The target was TRM112 from Pneumocystis, a small subunit that partners several methyltransferases.

Target sequence: MKLLTANFLQCVVKKCQSNSKSYPLKFENVHIVQKTLDFNPEFLLNIISRVDWKAFILTLEELFGKVTIPYEKPELTIDEVDLLQELHKLLIETQVMEGNLICRNCNHIYPIKEGIPNFLLSEYEI

Starting binder, a nanobody of 112 residues: EVQLVESGGGLVQAGGSLRLSCVASGITISDHLVAWYRQPPGNERDWVATIFKDETDYADSVKGRFTVSRDNAKNTLYLQMNSLEPEDTATYYCWDFDNDIWGQGTLVTVSS

This is the structural model for those sequences.
């Protein structure tokens, strides 16, 4: 699972979806890999407009204990090659293969296996 | 297993139109970030358009000429291409961002 995907996810328990603690989900016990993928700066510029930057910073702090990008979302152009390459590395090439996503509101656990998060609720969990 | 299958490519005159299809299986396409890319002959893949949660974005080179749409009942993504130019000649791919899965591609050739 790419870190960009995690930025788009929230708790799917119905009562949580209106609660601000349903987003972002917290990572727990993760196995992370770096996967080299083709850099496309035009795609990256367009998708960055959809990123919740505050949530992304929180995710980086929780996973790595450090933040290598500006704490406030900068104005980005195609000429900002070094920053776009770092964002590509963090958002697209940094992938969680195993672990858990946890709702901060209800503590529901969404397991990640082979890079795929499981958001299916059982009948007992609805 | 996730699978994407593109179709609708072919030969078209400059100024013409084509509609490409991408049929998905193993995912519900409306829940995913899905994109169109193209690979011109001898070049790298270029991003064309994205759809996610009914919001669409386009590369500057195709904005105003190309339109992405989705038919959720058919689990199908479309690319409507209008006012085609020779520079639009490429193999067109659909891509599921979430699974990092590509289709086989469909060739579009635009003649002058």
């Amino acid at each position: 699972m790419k870190l960009l995907t995690a930025n788009f996810l929230q708790c799917v328990v119905k009562k949580c979806q209106s609660n601000s603690k349903s987003y972002p989900l917290k990572f727990e016990n993760v196995h992370i890999v770096q996967k080299t993928l083709d850099f496309n700066p035009e795609f990256l510029l367009n998708i960055i407009s959809r990123v919740d930057w505050k949530a992304f910073i929180l995710t980086l702090e929780e996973l790595f204990g450090k933040v290598t990008i500006p704490y406030e979302k900068p104005e980005l152009t195609i000429d900002e090659v070094d920053l776009l390459q770092e964002l590509h590395k963090l958002l697209i090439e940094t992938q969680v293969m195993e672990g858990n996503l946890i709702c901060r509101n209800c503590n529901h656990i969404y397991p990640i296996k082979e890079g795929i998060p499981n958001f299916l609720l059982s009948e007992y969990e609805i | 297993e996730v699978q994407l299958v593109e179709s609708g490519g072919g030969l078209v005159q400059a100024g013409g139109s084509l509609r490409l299809s991408c049929v998905a299986s193993g995912i519900t396409i409306s829940d995913h970030l899905v994109a169109w890319y193209r690979q011109p002959p001898g070049n790298e893949r270029d991003w064309v358009a994205t759809i996610f949660k009914d919001e669409t974005d386009y590369a500057d080179s195709v904005k105003g000429r190309f339109t992405v749409s989705r038919d959720n009942a058919k689990n199908t993504l479309y690319l409507q291409m209008n006012s085609l130019e020779p520079e639009d000649t490429a193999t067109y791919y659909c891509w599921d961002f979430d699974n990092d899965i590509w289709g086989q591609g469909t060739l579009v050739t635009v003649s002058s």

Numbering runs sequentially along each chain, not by an antibody scheme. The target's site combined helical residues near the N-terminus (L4, T5, F8), a helical face from E42 to R50, and a C-terminal stretch from I116 to S122, with K2 in a loop alongside. All structures and binding effects described here were computed, and none was measured. Every substitution was made in the binder, starting from the best design so far.

Round 1 tested D100N in CDR3, where the aspartate formed a salt bridge with target K35. With this substitution, predicted affinity fell sharply, and the binder could not be placed reliably on the target. Asparagine has nearly the shape of aspartate but is neutral, so the charge probably mattered. The starting design was kept.

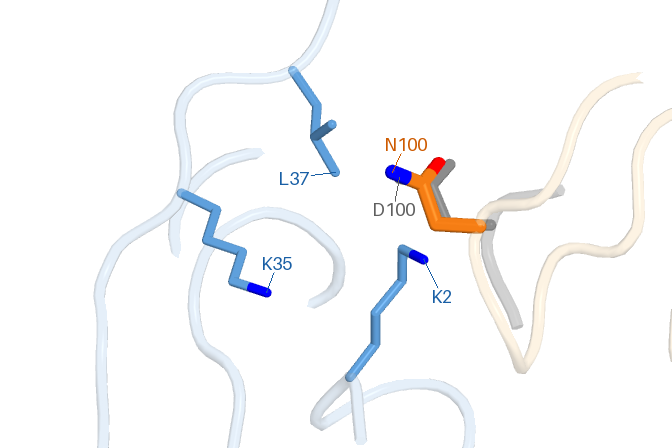
D100N near target K2, K35 and L37, with the old side chain in gray, the new one in orange and target residues in blue. Each close-up shows one of several predicted models, with close polar atoms joined by dashes; some don't hold up in repeat predictions, and the text doesn't count them.

Round 2 combined K53Y and A59N in CDR2, at residues that only grazed target F8 and E42, respectively. Swapping them in left a much weaker predicted binder with no dependable binding mode, and both were dropped. Such light contacts did not explain the loss.

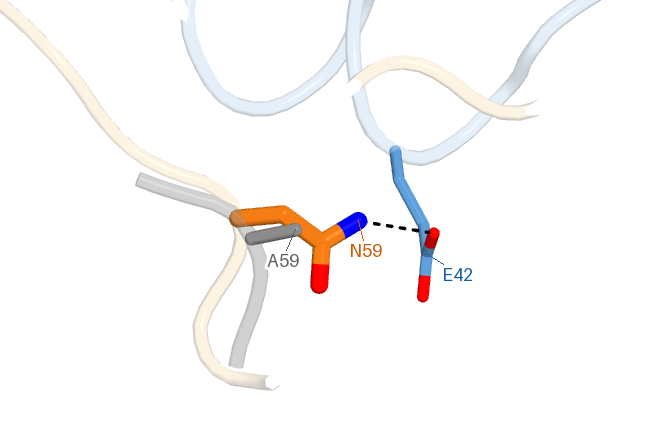
A59N beside target E42.

Round 3 introduced F97S in CDR3. The phenylalanine lay against target K2, L4 and F43, and its backbone hydrogen-bonded to K2. The affinity prediction went far down, and the variant was discarded. No clear complex emerged, probably because a small, polar serine could not cover this largely hydrophobic patch.

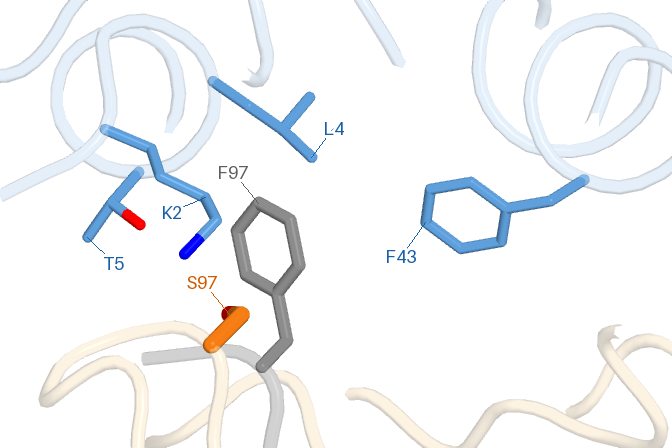
F97S with target K2, L4, T5 and F43.

Round 4 made N99M in CDR3, replacing an asparagine that scarcely reached target I116. When the binder carried methionine, its predicted affinity rose, making it the best design so far. M99 packed against I116, and binder L33 gained contact with target F43. A longer, nonpolar side chain was probably a better partner for the isoleucine than an amide.

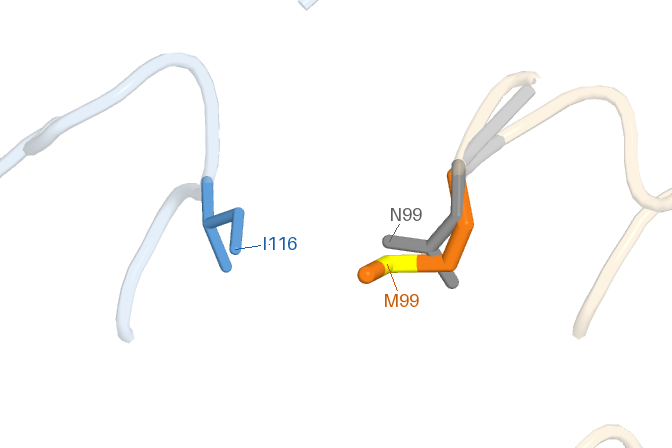
N99M beside target I116.

Round 5 paired I29L with D31N in CDR1, where neither residue made lasting contact with the target. The exchange left an about equally good predicted binder and was not kept. The new residues also stayed clear of the target, which may explain the indifference, although a salt bridge from binder D100 to target K2 disappeared.

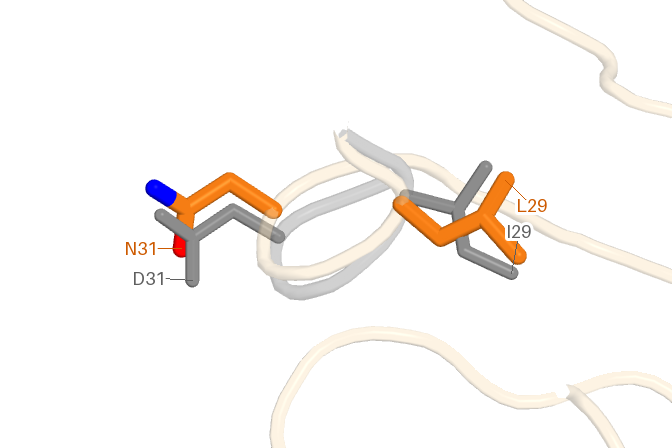
I29L and D31N, with no target residue close enough to be drawn.

Round 6 tested T56S and D57Y in CDR2. T56 brushed target R50, while D57 formed a salt bridge with R50 and both packed against and hydrogen-bonded to target N46. Predicted affinity was roughly level, and the pair was set aside. S56 made no consistent contact, but Y57 lay against target N46, I47 and R50. Binder F52 also met R50, and binder K53 came near its like charge. Added packing may have offset the lost polar bonds.

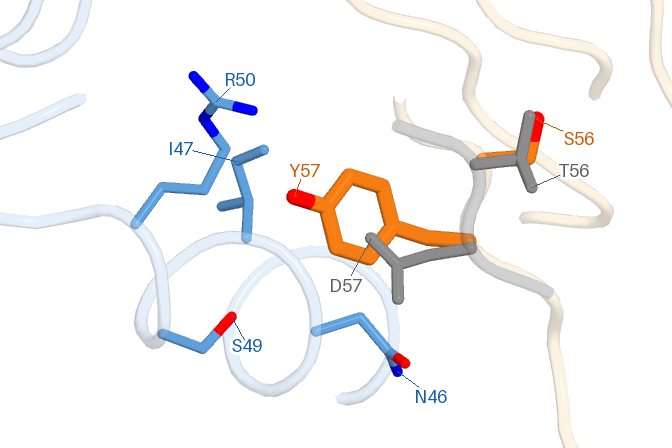
D57Y and T56S with target N46, I47, S49 and R50.

Round 7 brought E55R in CDR2 and W95M in CDR3. The glutamate had a salt bridge with target R50, and the tryptophan rested on target F43. With both substitutions, predicted affinity dropped steeply and no trustworthy complex formed, so neither was retained. Setting arginine against arginine could have been responsible, as could removing an aromatic partner from F43.

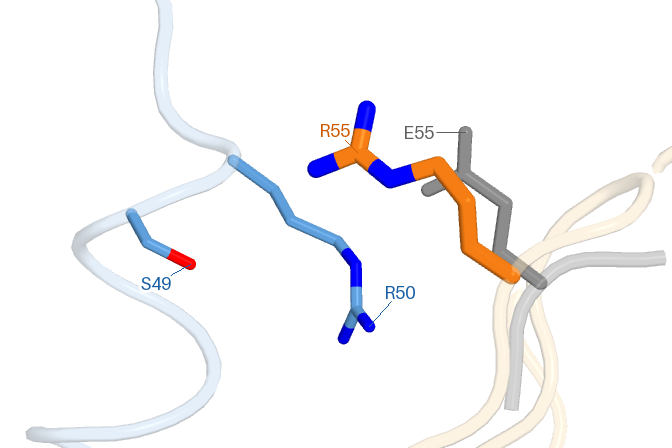
E55R near target S49 and R50.

Round 8 combined T50Y in CDR2 with F97L. T50 only skimmed target F43, whereas F97 packed against target K2, L4 and F43 and made a backbone hydrogen bond to K2. Swapping in the pair gave a stronger predicted binder, the new best design so far. L97 preserved the phenylalanine's contacts, and Y50 spread across target F43, N46, I47 and R50. Binder E55 gained packing on R50, while binder D57 lost its polar bonds to N46 and R50. Broader coverage of the helix was a plausible reason, though the two substitutions were not separated.

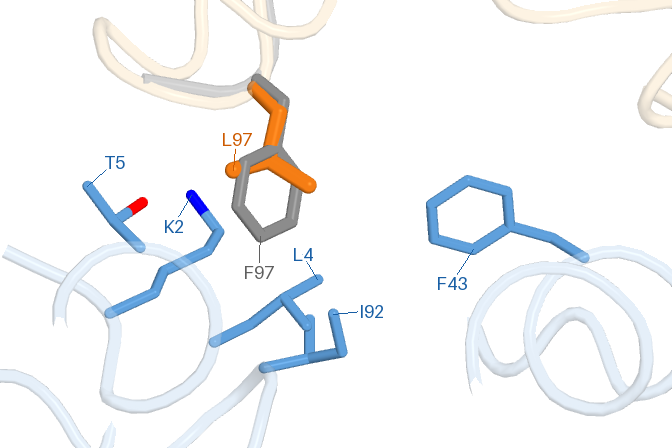
F97L with target K2, L4, T5, F43 and I92.

Round 9 made D98P in CDR3, where the aspartate lightly touched target T5. The affinity prediction went up, and proline joined the best design so far. P98 packed against target T5 and L120. Binder L33 shifted from target F43 to F8, Y50 gained a hydrogen bond to the backbone of target N46, and L97 let go of target K2. Binder E44 also approached the like charge of target D38. Proline probably helped by offering a nonpolar ring and restraining the loop.

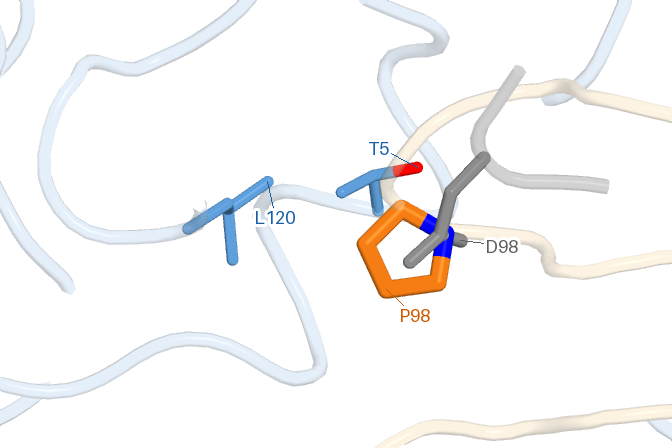
D98P with target T5 and L120.

Round 10 tested L97Q. The leucine now lay against target L4, T5 and F8, with a backbone hydrogen bond to T5. With glutamine there, predicted affinity fell greatly, no reliable binding mode remained, and leucine stayed. Glutamine is similar in size to leucine, so its failure, alongside that of serine, suggested that the position needed hydrophobicity as well as bulk.

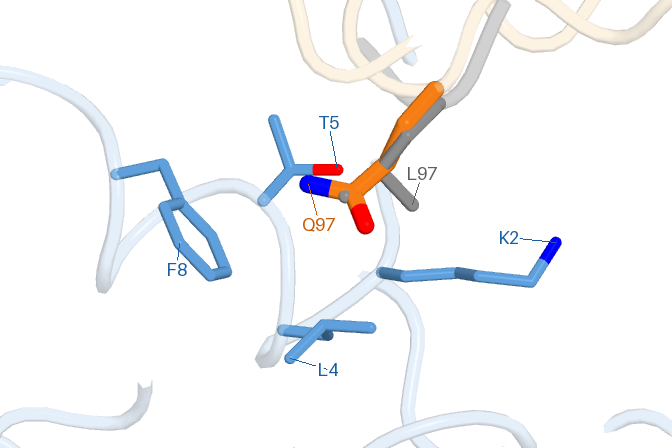
L97Q, laid onto the earlier design's pose, with target K2, L4, T5 and F8.

Round 11 paired G26E in CDR1 with Y50Q. The backbone of G26 hydrogen-bonded to target S122. Y50 covered target F43, N46, I47 and R50 and hydrogen-bonded to R50 and the N46 backbone. The exchange left a far weaker predicted binder of uncertain placement, and it was rejected. Losing the aromatic ring may have sufficed, but a side chain at position 26 could also have disturbed the backbone.

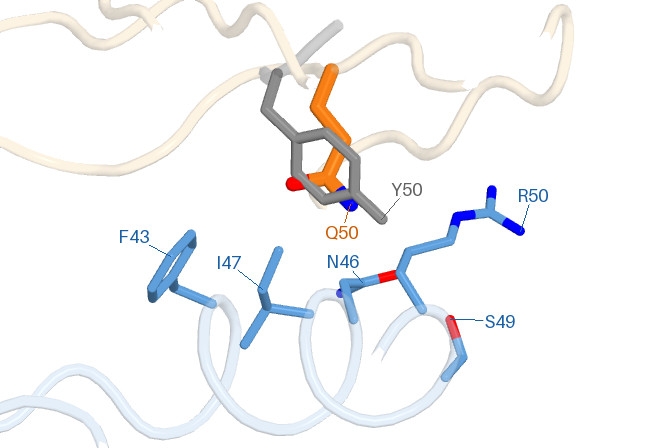
Y50Q with target F43, N46, I47, S49 and R50.

Round 12 introduced H32K and L33G in CDR1. H32 grazed target L120, and L33 packed against target F8 and I47. Predicted affinity went sharply down, with no convincing complex, and the pair was dropped. Glycine would have left a gap beside two hydrophobic residues, although the added lysine may have contributed.

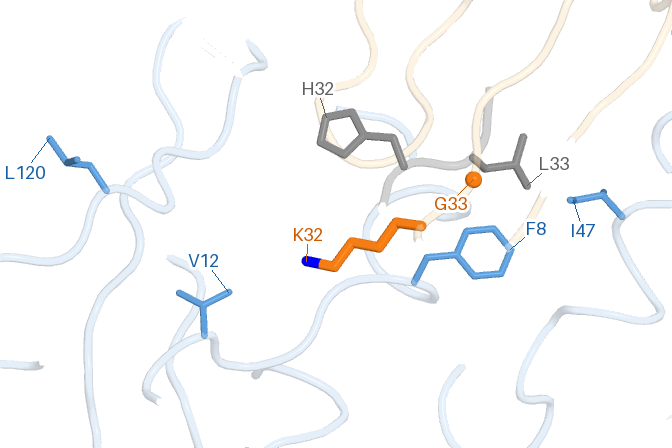
L33G and H32K with target F8, V12, I47 and L120.

Round 13 combined G26P with D100R, altering residues that made a backbone hydrogen bond to target S122 and a salt bridge with target K2, respectively. When the binder carried both, its predicted affinity plunged and its position became uncertain, so neither was kept. Arginine would be expected to repel K2, while proline restricts the backbone and lacks an amide hydrogen. Either could have caused the loss.

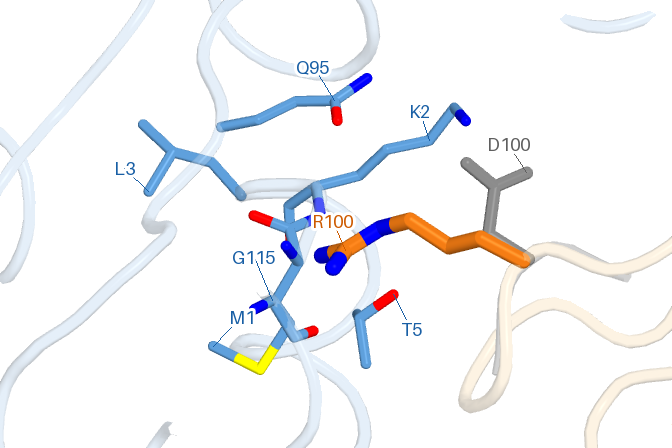
D100R, laid onto the earlier design's pose, with target M1, K2, L3, T5, Q95 and G115.

Round 14 made D100E, lengthening the acid that paired with target K2 by one methylene group. Swapping in glutamate left a much weaker predicted binder that could not be placed with confidence, and aspartate stayed. Charge alone was evidently insufficient. Together with D100N, this suggested that both the charge and the short reach of aspartate mattered, perhaps also for the shape of CDR3.

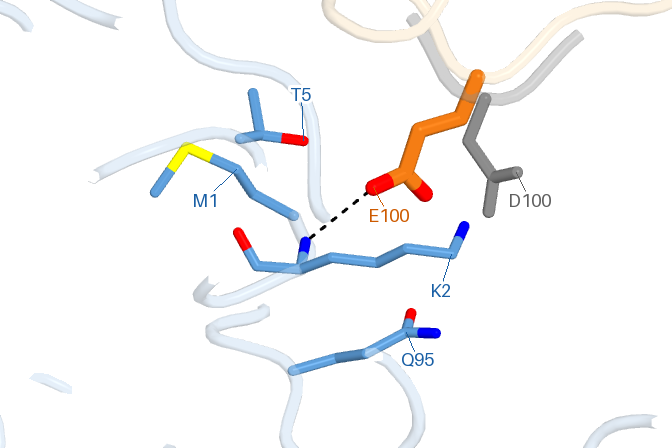
D100E with target M1, K2, T5 and Q95.

Round 15 tested H32N and Y58V, at residues in marginal contact with target L120 and N46, respectively. The affinity prediction went far down, and both were discarded. N32 had no consistent contact and V58 still grazed N46, but target T5 lost its hydrogen bond to the binder's L97 backbone and its packing with P98. The effect may have been indirect, through the positioning of the loops.

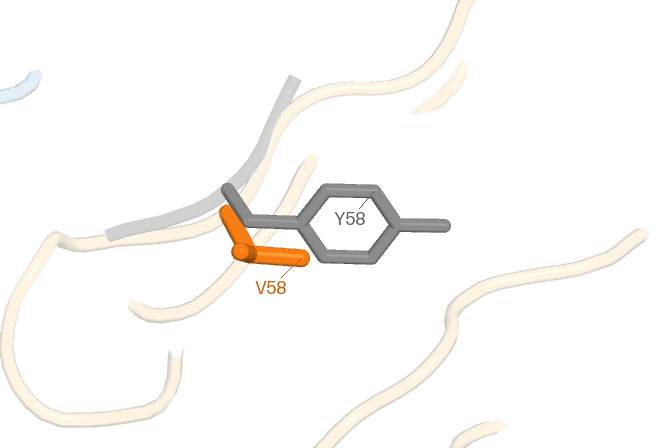
Y58V, with no target residue close enough to be drawn.

Round 16 made Y50L alone, replacing the tyrosine that spanned target F43, N46, I47 and R50 and hydrogen-bonded to R50 and the N46 backbone. With leucine, predicted affinity fell, and tyrosine was retained. L50 still met F43 and R50 but lost the other packing and the hydrogen bonds. Hydrophobicity apparently supplied only part of what tyrosine's ring and hydroxyl offered.

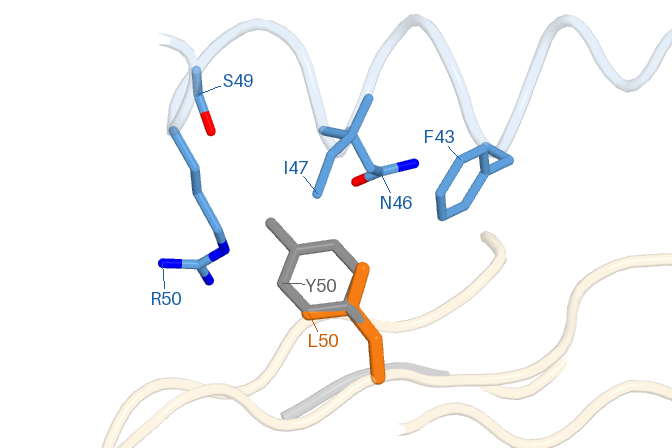
Y50L with target F43, N46, I47, S49 and R50.

Round 17 paired L33F with Y50A. L33 lay against target F8 and I47, and Y50 covered the target helix from F43 to R50. The exchange produced a far weaker predicted binder with no settled binding mode, and it was not adopted. Alanine would have stripped away most of the tyrosine's contacts, so the round could not show whether phenylalanine was tolerated at position 33.

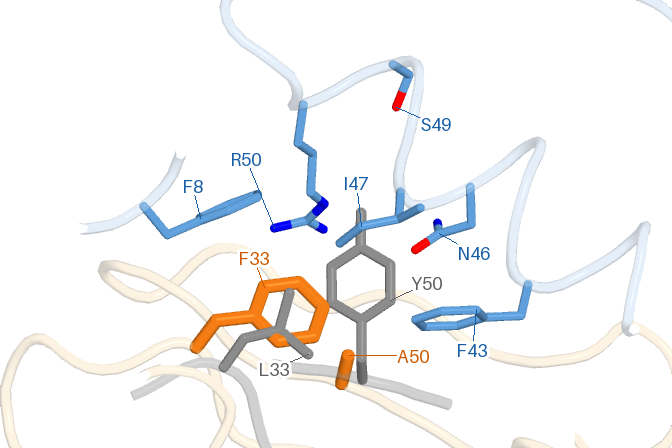
Y50A and L33F with target F8, F43, N46, I47, S49 and R50.

Round 18 combined D57M with M99V. D57 packed against target N46, and M99 against target I116 and L120. Predicted affinity went up, and this became the best design so far. Each new residue kept its predecessor's partners, while binder L97 lost its packing on target T5, so the contacts did not explain the gain. Shedding an acid that no longer had a salt bridge may have helped, as may the more rigid valine.

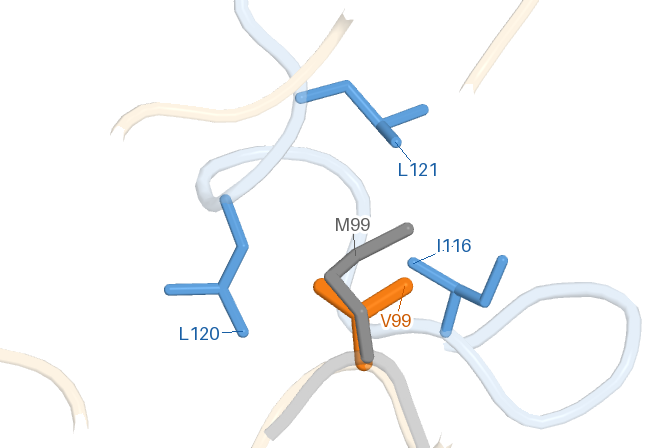
M99V with target I116, L120 and L121.

Round 19 tested P98D, restoring the original residue where proline now only lightly touched target M1, T5, P117 and L120. With aspartate back, predicted affinity fell steeply, and proline stayed. D98 grazed T5 and P117, and the backbone hydrogen bonds from binder G26 and I27 to target S122 vanished. As in round 9, proline was preferred, possibly because it shaped CDR3 and thereby the seating of the whole binder.

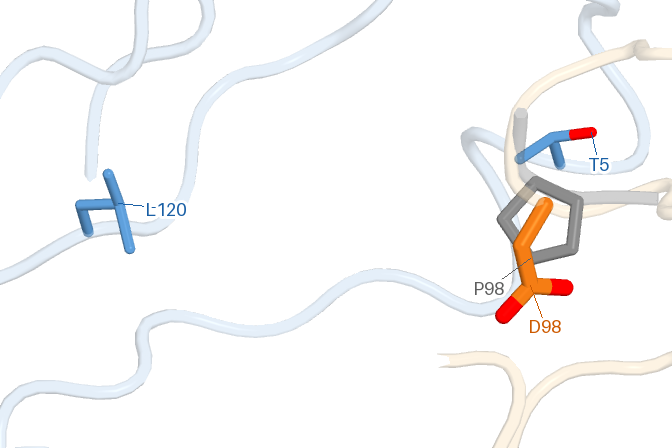
P98D with target T5 and L120.

The best design overall came from round 18. It differed from the start by T50Y, D57M, F97L, D98P and N99V, had a confidently modelled interface, and was predicted to bind far better.

Final sequence: EVQLVESGGGLVQAGGSLRLSCVASGITISDHLVAWYRQPPGNERDWVAYIFKDETMYADSVKGRFTVSRDNAKNTLYLQMNSLEPEDTATYYCWDLPVDIWGQGTLVTVSS

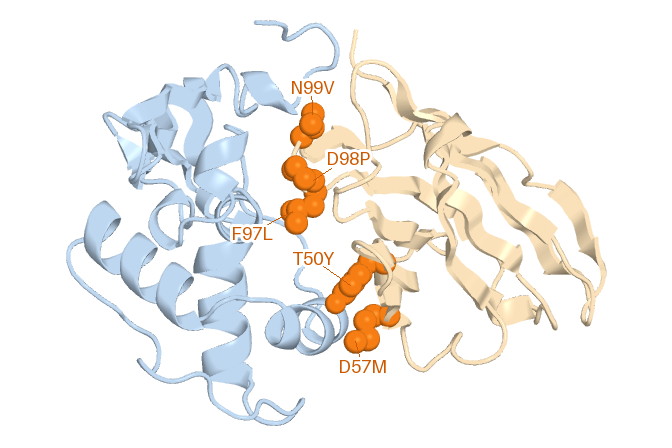
The whole final complex, with the target in pale blue, the binder in pale orange and the side chains that differ from the start as orange spheres.

Against this target, the predictions favored broad nonpolar packing edged by precisely placed polar contacts. The target's E42 to R50 helix was best covered by tyrosine at binder position 50, which both packed and hydrogen-bonded, flanked by W47, L33 and W95. In CDR3, the predictions favored leucine or phenylalanine at 97 near target L4, proline at 98, methionine or valine at 99 against target I116, and specifically aspartate at 100 near target K2. Binder E55 paired with target R50, and the backbone of G26 and I27 held target S122, although these residues, like L33 and W95, were never changed alone. Position 57 accepted uncharged side chains, and 29 and 31 tolerated conservative changes.

The predictions disfavored polar residues at 97, smaller side chains at 50, aspartate at 98, and a neutral or longer replacement for D100. Variants that set arginine opposite target K2 or R50 also fared badly, though each carried a second substitution. Light contact was no guarantee of freedom, since paired substitutions at 53 and 59, and at 32 and 58, both brought large predicted losses.